A binder for this site on a bacterial DUF4242 domain-containing protein faced a problem of mixed chemistry. Nonpolar valines, methionines, prolines and a phenylalanine lay across the target's helices and loops, interspersed with lysines and acidic residues. Covering such a surface means burying hydrocarbon while leaving each charged or polar group with either water or a partner.

The target sequence was: MPKYVIERKVPGVGHSTQEEMQKMAQVSNDVLKKLGGEIQWLESFVTDDSIFCIYVAPNEEIVKKHAQMAGFPVDRILKVETVMDPAFSESAIPGQMASKEKTYDKSIRQ

The starting design, a helical minibinder of 86 residues, was: SRRLRRLRREIAYLIFMAIIVGRTGDDEEEYNSLIRKLERALEEVREESPEAERQLRKALRILRGGPPLDEDEIEELQDFFYYFEQ

The predicted pose of the binder on its target:
């Protein structure tokens, strides 16, 4: 089932209180229940002026419907083609957990 | 127009929070606080931005127990969120 990244521009959202963010999550969850569980919210990253939401859904249209029902802005809907992580540096075994190999000396910054 | 740009950013956030509180509201003081902020914002934009004025009235309608927004009204509101910084 495809994964999507949704960008929502909400000026100043990164300065929301914890209670305000809890209400945002409540609205999202209430709409997800109404959609019958075919769309799954994984997590969201809240920056100063945007929310980047990660969903698993059968298609882009149900993602748009969730936003429409919730009254949430949608600036972009981006289908995830590949999830790349530190394990991708391992040429023979995809998905093996491996940290990136660079070590930073904290006493020297660029 | 730096004042107007800062005001539009605040308005966009207030409208978003009005939608959230309108769906989750169980605290009358929170409703009243948002209504007061939206009314002040409405007074500040009345002669400067008909677009912002329309969106503020939609937010007030939600918080005051008026009819929910229809599909076209939601789309217009989403467009307002999208273009507020451009």
């Amino acid at each position: 089932m495809p994964k999507y990244v949704i960008e929502r521009k909400v000026p100043g959202v990164g300065h929301s209180t914890q209670e305000e963010m809890q209400k945002m999550a409540q609205v999202s969850n209430d709409v997800l229940k109404k959609l019958g569980g075919e769309i799954q919210w994984l997590e969201s990253f809240v920056t100063d002026d945007s929310i980047f939401c990660i969903y698993v859904a059968p298609n882009e249209e149900i993602v748009k419907k969730h936003a429409q029902m919730a009254g949430f802005p949608v600036d972009r809907i981006l289908k995830v083609e590949t999830v790349m992580d530190p394990a991708f540096s391992e040429s023979a075994i995809p998905g093996q957990m491996a940290s990136k190999e660079k070590t930073y000396d904290k006493s020297i910054r660029q | 127009s730096r004042r107007l740009r800062r005001l539009r950013r605040e308005i966009a956030y207030l409208i978003f929070m009005a939608i959230i509180v309108g769906r989750t509201g169980d605290d009358e003081e929170e409703y009243n606080s948002l209504i007061r902020k939206l009314e002040r914002a409405l007074e500040e934009v009345r002669e400067e931005s008909p677009e912002a004025e329309r969106q503020l009235r939609k937010a007030l309608r939600i918080l005051r127990g008026g009819p929910p927004l229809d599909e076209d009204e939601i789309e217009e509101l989403q467009d307002f969120f999208y273009y507020f910084e451009q």

The binder met the target mainly through its first and fourth helices. Each trial made one or more swaps in the template, meaning the best design up to that point. Every gain, loss and unchanged result below, like every structure, was estimated by computation and not measured.

Trial 1 combined R9→W and M17→K in the binder's first helix. R9 had rested against the target's P11 and formed a salt bridge with its D49, while M17 had lain against the target's E20. By the model, the variant was far less likely to bind. It could not be placed reliably on the target, so there were no new contacts to interpret. Losing the salt bridge may have mattered, but the two swaps could not be judged separately, and neither was kept.

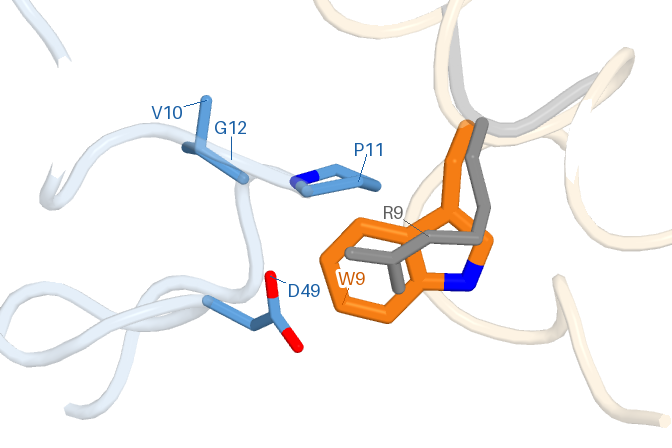
The R9→W swap is laid onto the earlier design's pose, with the old side chain in gray, the new one in orange and target residues V10, P11, G12 and D49 in blue. The close-ups each come from a single predicted structure, whose polar contacts are dashed; the text goes by what most predictions agree on, which may be fewer bonds.

Trial 2 made the swap Q78→N in the fourth helix, where the glutamine had hydrogen-bonded to the backbone of the target's F72. The model found this design far more likely to bind, and it became the template. The asparagine, shorter by one methylene, sat against the target's P73. Elsewhere, the binder's Y13 gained packing with the target's S16 and E20, and the binder's F81 reached the target's P11. Changes so far from the swap suggested that a shorter side chain let both helices settle more snugly.

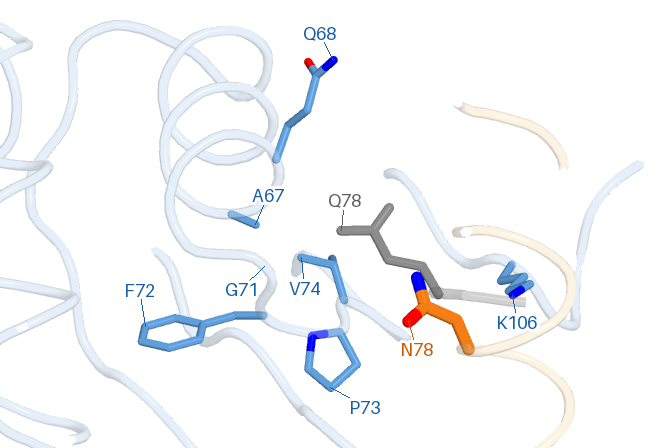
Q78→N is shown with nearby target residues, including Q68, G71, F72, P73 and V74.

In trial 3, Y13→F removed a hydroxyl from the first helix. The tyrosine had touched the target's G12, V13, S16, E20 and M24, with hydrogen bonds to S16 and E20. Binding became more likely, by the model, and the swap was carried forward. The phenylalanine kept most of those neighbors and met the target's V10 in place of G12. The binder's M17 and V21 also came against the target's K23, although its I20 and R23 gave up some contacts. Perhaps the hydroxyl's hydrogen bonds had not repaid the cost of taking it out of water.

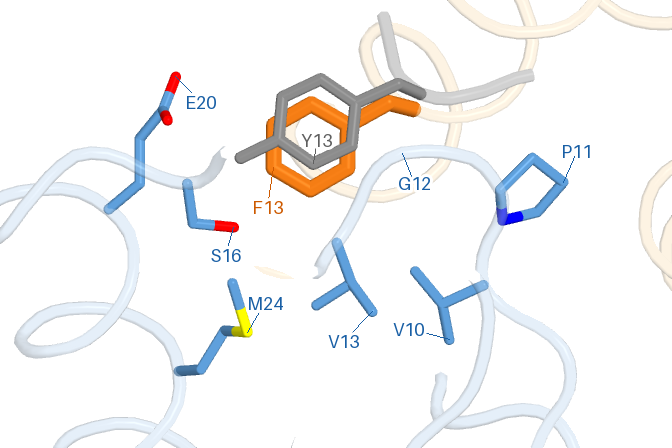
Y13→F appears among the target's V10, G12, V13, S16, E20 and M24.

Trial 4 tested E30→M in the second helix, replacing a glutamate that had formed a salt bridge with the target's K23. The result was much less likely to bind in the model, so the template stood. Methionine lay against the target's E19 and K23, and the binder's F81 lost touch with the target's P73. A neutral side chain can cover a lysine's hydrocarbon stem but cannot balance its charge, which probably accounted for the loss.

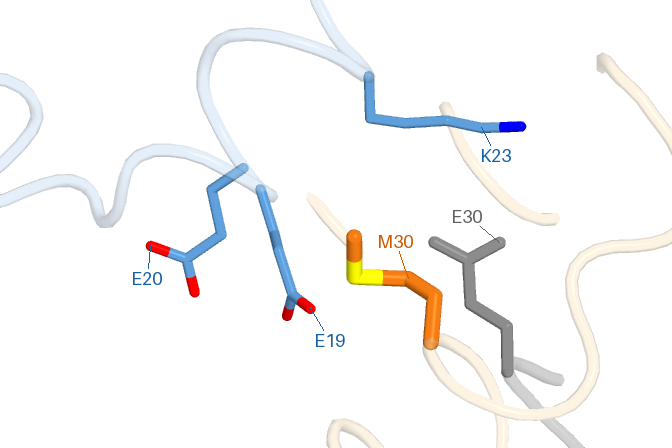
E30→M is drawn beside the target's E19, E20 and K23.

Trial 5 paired the same E30→M with I20→V. The binder's I20 had nestled among the target's M24, V27 and F72, and E30 had been paired with the target's K23. The model rated this variant far less likely to bind than the template, and it was discarded. Valine touched the target's K23 and V27 but no longer reached M24 or F72. Methionine again lay against the target's E19 and K23, and that lysine found a new salt bridge with the binder's D26. Since E30→M had been very damaging alone, the valine's share could not be established.

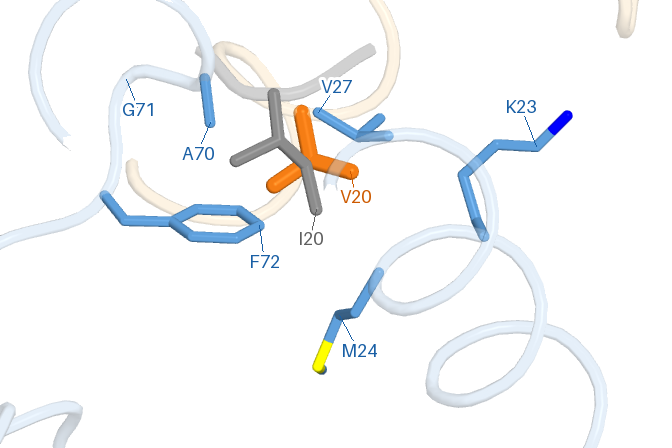
The view of I20→V includes target residues K23, M24, V27 and F72.

In trial 6, the swap was F16→A, at a first-helix position whose ring had been surrounded by the target's V10, M24, F72 and P73. The predicted likelihood of binding fell steeply, and F16 stayed. No dependable arrangement of the complex emerged for the variant. A methyl group fills little of the space a phenyl ring occupies, so the swap most likely removed a central hydrophobic anchor.

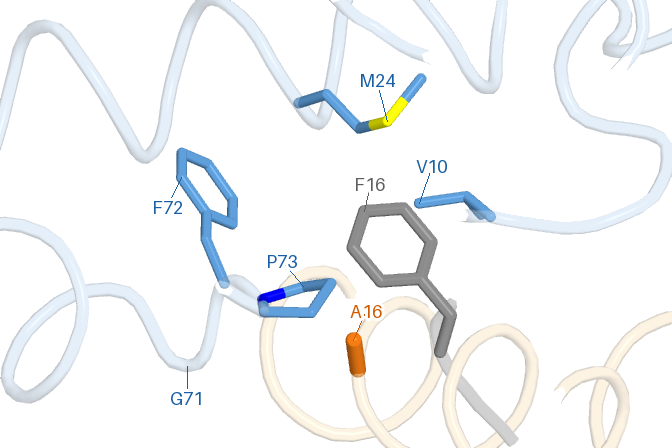
F16→A is shown with the target's V10, M24, G71, F72 and P73.

Trial 7 introduced Y82→N in the fourth helix, where the tyrosine had leaned on the target's K9 and D75. According to the model, this design was far less likely to bind, and it was set aside. The asparagine only grazed those two residues. Polarity alone apparently could not replace the reach and broad face of the aromatic ring.

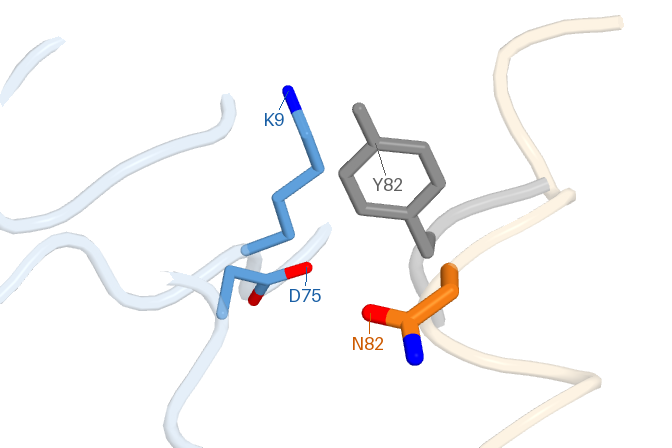
Y82→N appears next to the target's K9 and D75.

Trial 8 made T24→D in the first helix, at a threonine that had touched the target's V27. The model left the design about as likely to bind as before, and the template kept its threonine. The aspartate lay against the target's D30, bringing two negative charges close together. That this cost nothing evident suggested a peripheral position, where water could screen the repulsion.

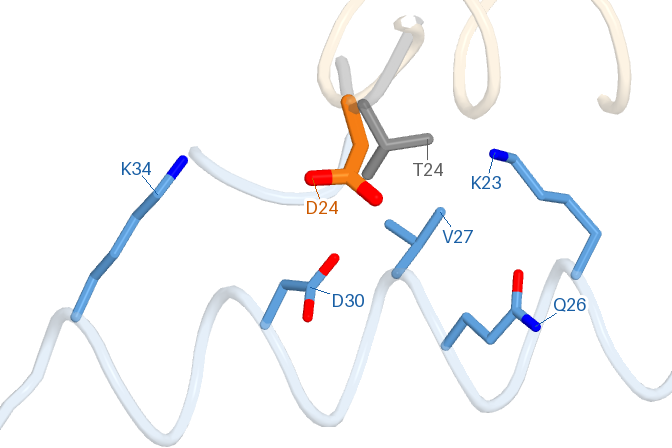
T24→D is drawn with target residues K23, Q26, V27, D30 and K34.

Trial 9 brought together S33→R in the second helix and P67→M in a loop. Neither original residue had been in consistent contact with the target. The pair made binding more likely, by the model, and both swaps entered the template. R33 just brushed the target's E20, and M67 found no lasting partner. The binder's I20 and R23 regained packing with the target's K23 and V27 respectively, while its R9 and F13 lost some contacts. Attraction between the arginine and the nearby glutamate may have helped, but the contacts did not clearly explain the gain, and neither swap could be credited alone.

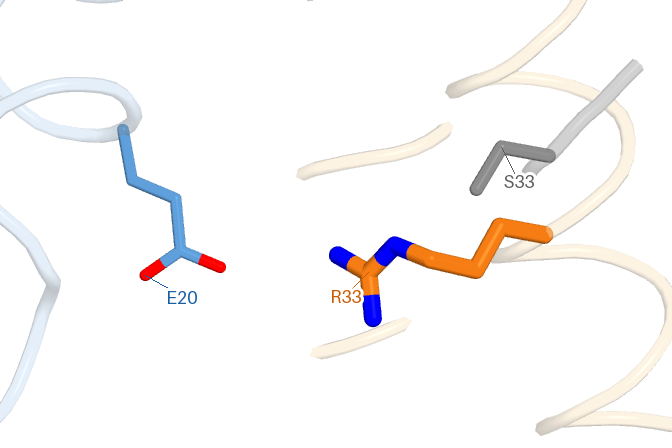
S33→R is shown with the target's E20.

In trial 10, N32→Q lengthened a second-helix side chain that had had no regular contact with the target. The modelled chance of binding was essentially unchanged, and the swap was not adopted. Glutamine did not engage the target either, as might be expected of a conservative change away from the interface.

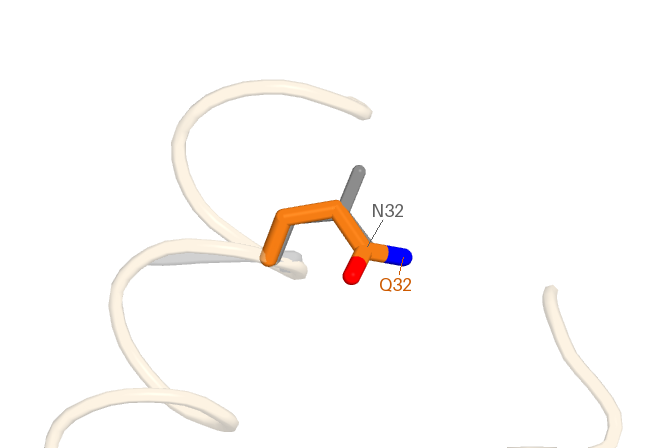
N32→Q is shown with no target residue near enough to draw.

Trial 11 applied R9→T to the arginine that lay on the target's P11 and paired with its D49. This design was less likely to bind, by the model, so arginine remained. Threonine still touched P11 but could not form the salt bridge, and the binder's F81 slipped off that proline. The arginine's length and positive charge therefore seemed to contribute something beyond simple packing.

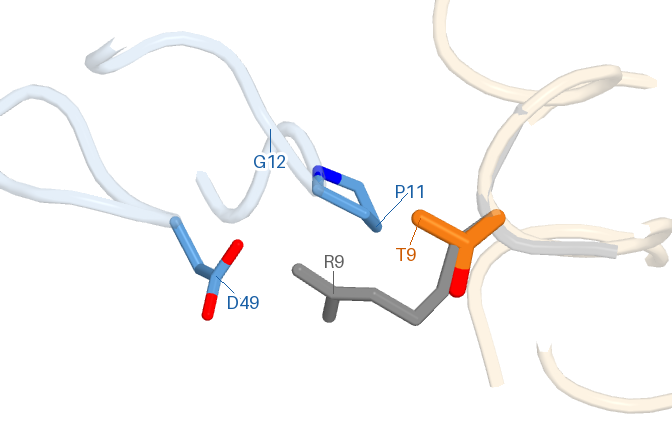
R9→T appears beside the target's P11, G12 and D49.

Trial 12 tested I74→R in the fourth helix, where the isoleucine had only skimmed the target's Q68 and G71. The model judged binding about equally likely, and the template did not change. The arginine hydrogen-bonded to the backbone of the target's M69 and rested on its G71, while the binder's E71 and E75 gained hydrogen bonds to the target's Q68. Exposed polar groups already bond well to water, which may be why these additions brought no net benefit.

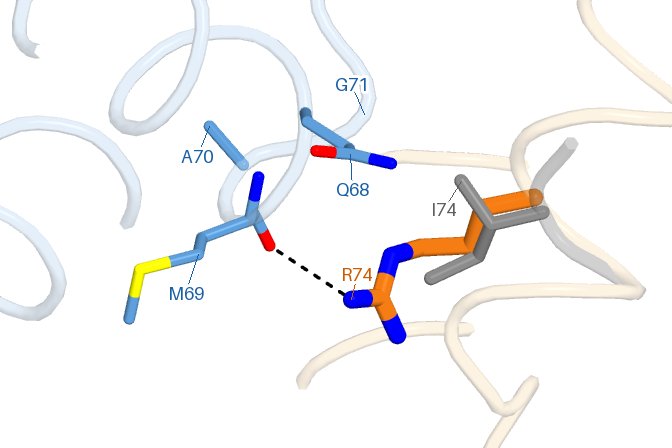
I74→R is drawn with the target's Q68, M69, A70 and G71.

In trial 13, E85→A shortened a residue near the binder's C-terminus. The glutamate had contacted the target's K9 and P11 while sitting near the like charge of its D75. Binding was neither clearly more nor less likely in the model, and E85 was retained. Alanine kept only the contact with P11. Relief from repulsion may have offset the lost packing, or the position may simply have contributed little.

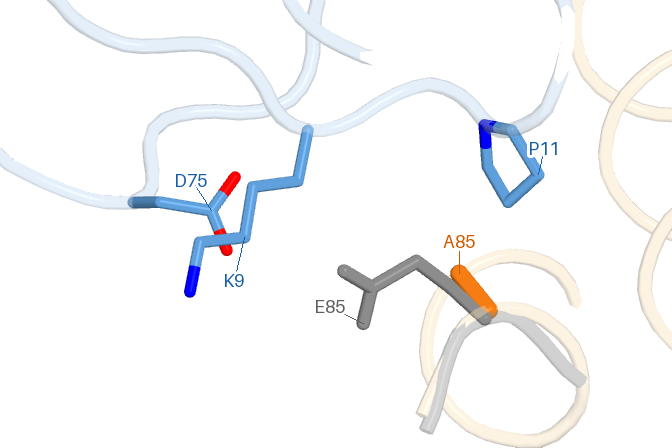
E85→A is shown alongside target residues K9, P11 and D75.

Trial 14 combined R9→F with Y82→L. In the template, R9 touched the target's P11 and paired with its D49, while Y82 now lay on the target's P73 and hydrogen-bonded to the backbone of its V74. The model made this variant far less likely to bind, and both swaps were dropped. Phenylalanine preserved the P11 contact without the salt bridge, leucine had no stable hold on the target, and the binder's E85 parted from the target's K9. Earlier single swaps at each position had been harmful, so both changes plausibly contributed.

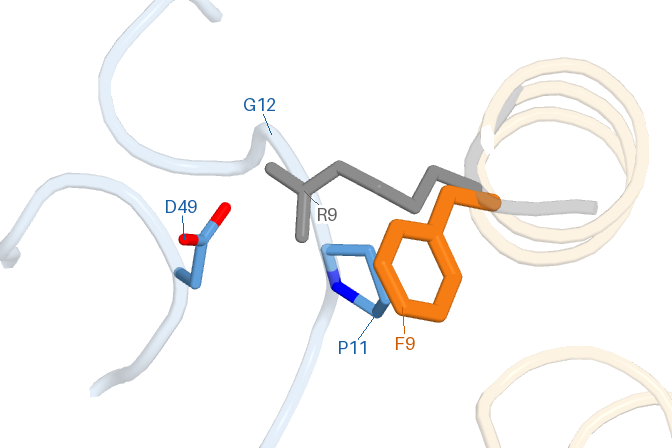
The close-up of R9→F includes the target's P11, G12 and D49.

Trial 15 exchanged one isomer for another with I19→L, at a first-helix residue that had pressed against the target's G71. By the model, the design became less likely to bind, and isoleucine stayed. Leucine made only glancing contact with the glycine. Because glycine offers little more than backbone to pack against, the position of the branch in the binder's side chain may have decided the fit.

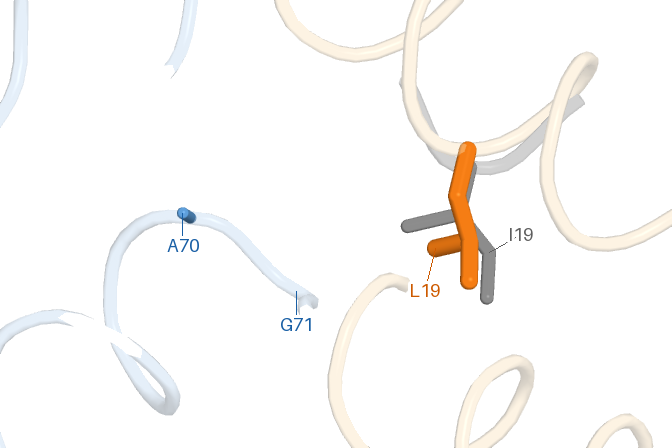
I19→L appears with the target's A70 and G71.

Trial 16 made R23→Y in the first helix. The arginine had touched the target's V27 and A70 and hydrogen-bonded to the backbone of its M69, with the target's positive K34 close by. The swap left the design more likely to bind, by the model, and it joined the template. Tyrosine lay along the target's V27, D30 and V31 and hydrogen-bonded to its D30 and K34. Meanwhile, the binder's N78 gained a hydrogen bond to the backbone of the target's G71, and the binder's I19 lost contact with that glycine. The likely benefit was that a repulsion gave way to hydrogen bonding while the ring covered nonpolar surface.

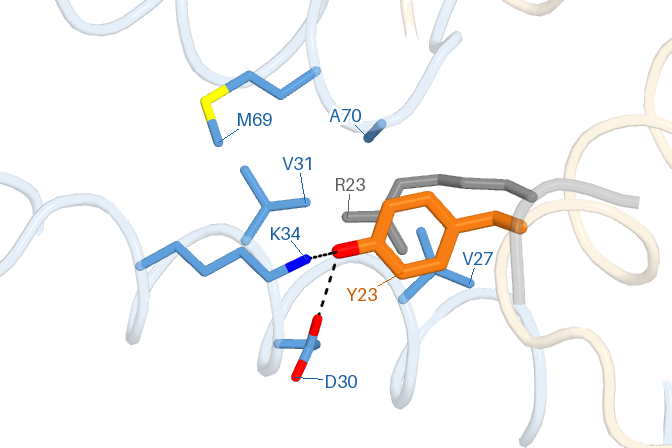
R23→Y is drawn among target residues V27, D30, V31, K34, M69 and A70.

In trial 17, I20→W enlarged the side chain that sat among the target's K23, M24 and F72. The model found binding far less likely, and the swap was rejected. Tryptophan kept F72 but otherwise shifted to the target's R8, V27 and S28. The binder's Y23 lost its packing on the target's V27 and D30, along with its hydrogen bond to D30. The bulky indole seemed to have made room for itself at its neighbor's expense.

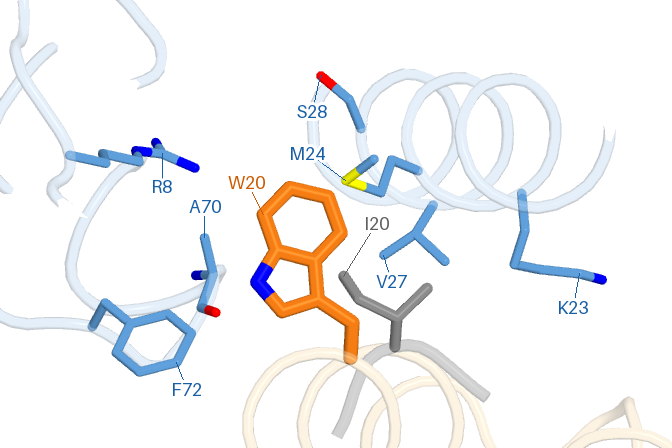
I20→W is shown with the target's R8, K23, M24, V27, S28 and F72.

Trial 18 tested N78→W, replacing the asparagine that hydrogen-bonded to the backbone of the target's G71. This variant was much less likely to bind, by the model, and N78 remained. Tryptophan also bonded to that backbone and spread over the target's G71, F72 and P73, while the binder's D26 gained a salt bridge with the target's K23. These contacts did not explain the loss. Since asparagine had outperformed both glutamine and tryptophan, one reasonable inference was that larger side chains here disturbed the seating of the fourth helix.

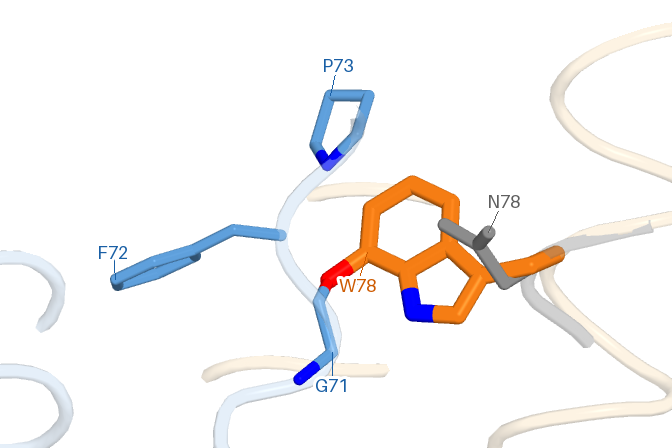
N78→W appears beside the target's G71, F72 and P73.

The best design overall was the template left by trial 16, carrying Y13→F, R23→Y, S33→R, P67→M and Q78→N. By the model, it was far more likely to bind than the starting design, and its interface was predicted with confidence.

Its sequence was: SRRLRRLRREIAFLIFMAIIVGYTGDDEEEYNRLIRKLERALEEVREESPEAERQLRKALRILRGGMPLDEDEIEELNDFFYYFEQ

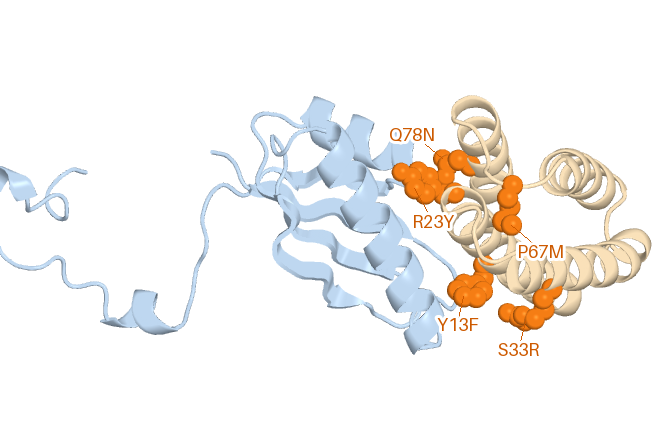
The whole final complex is shown with the target in pale blue, the binder in pale orange and the side chains that differ from the start as orange spheres.

Taken together, the predictions favored a first helix with a closely fitted nonpolar face. This meant phenylalanine at binder position 16 against the target's V10, M24 and P73, phenylalanine over tyrosine at 13, and isoleucine at 19 and 20. Tyrosine at binder position 23 suited the mixed surface of the target's V27, D30, V31 and K34. On the fourth helix, the predictions preferred a compact asparagine at 78 and a tyrosine at 82 beside the target's loop from G71 to V74. The binder's F81, never swapped, covered the target's V10, P11 and P73.

Around that core, the predictions favored arginine at binder position 9, opposite the target's D49, and acidic residues near the target's K23. Glutamate was strongly preferred to methionine at binder position 30, although in the final complex the binder's D27 supplied the salt bridge to that lysine. The swaps tried at binder positions 24, 32, 74 and 85 made little difference. The changes to avoid, by the model, were removing the rings at 16 or 82, placing tryptophan at 20 or 78, and giving up the charges at 9 or 30.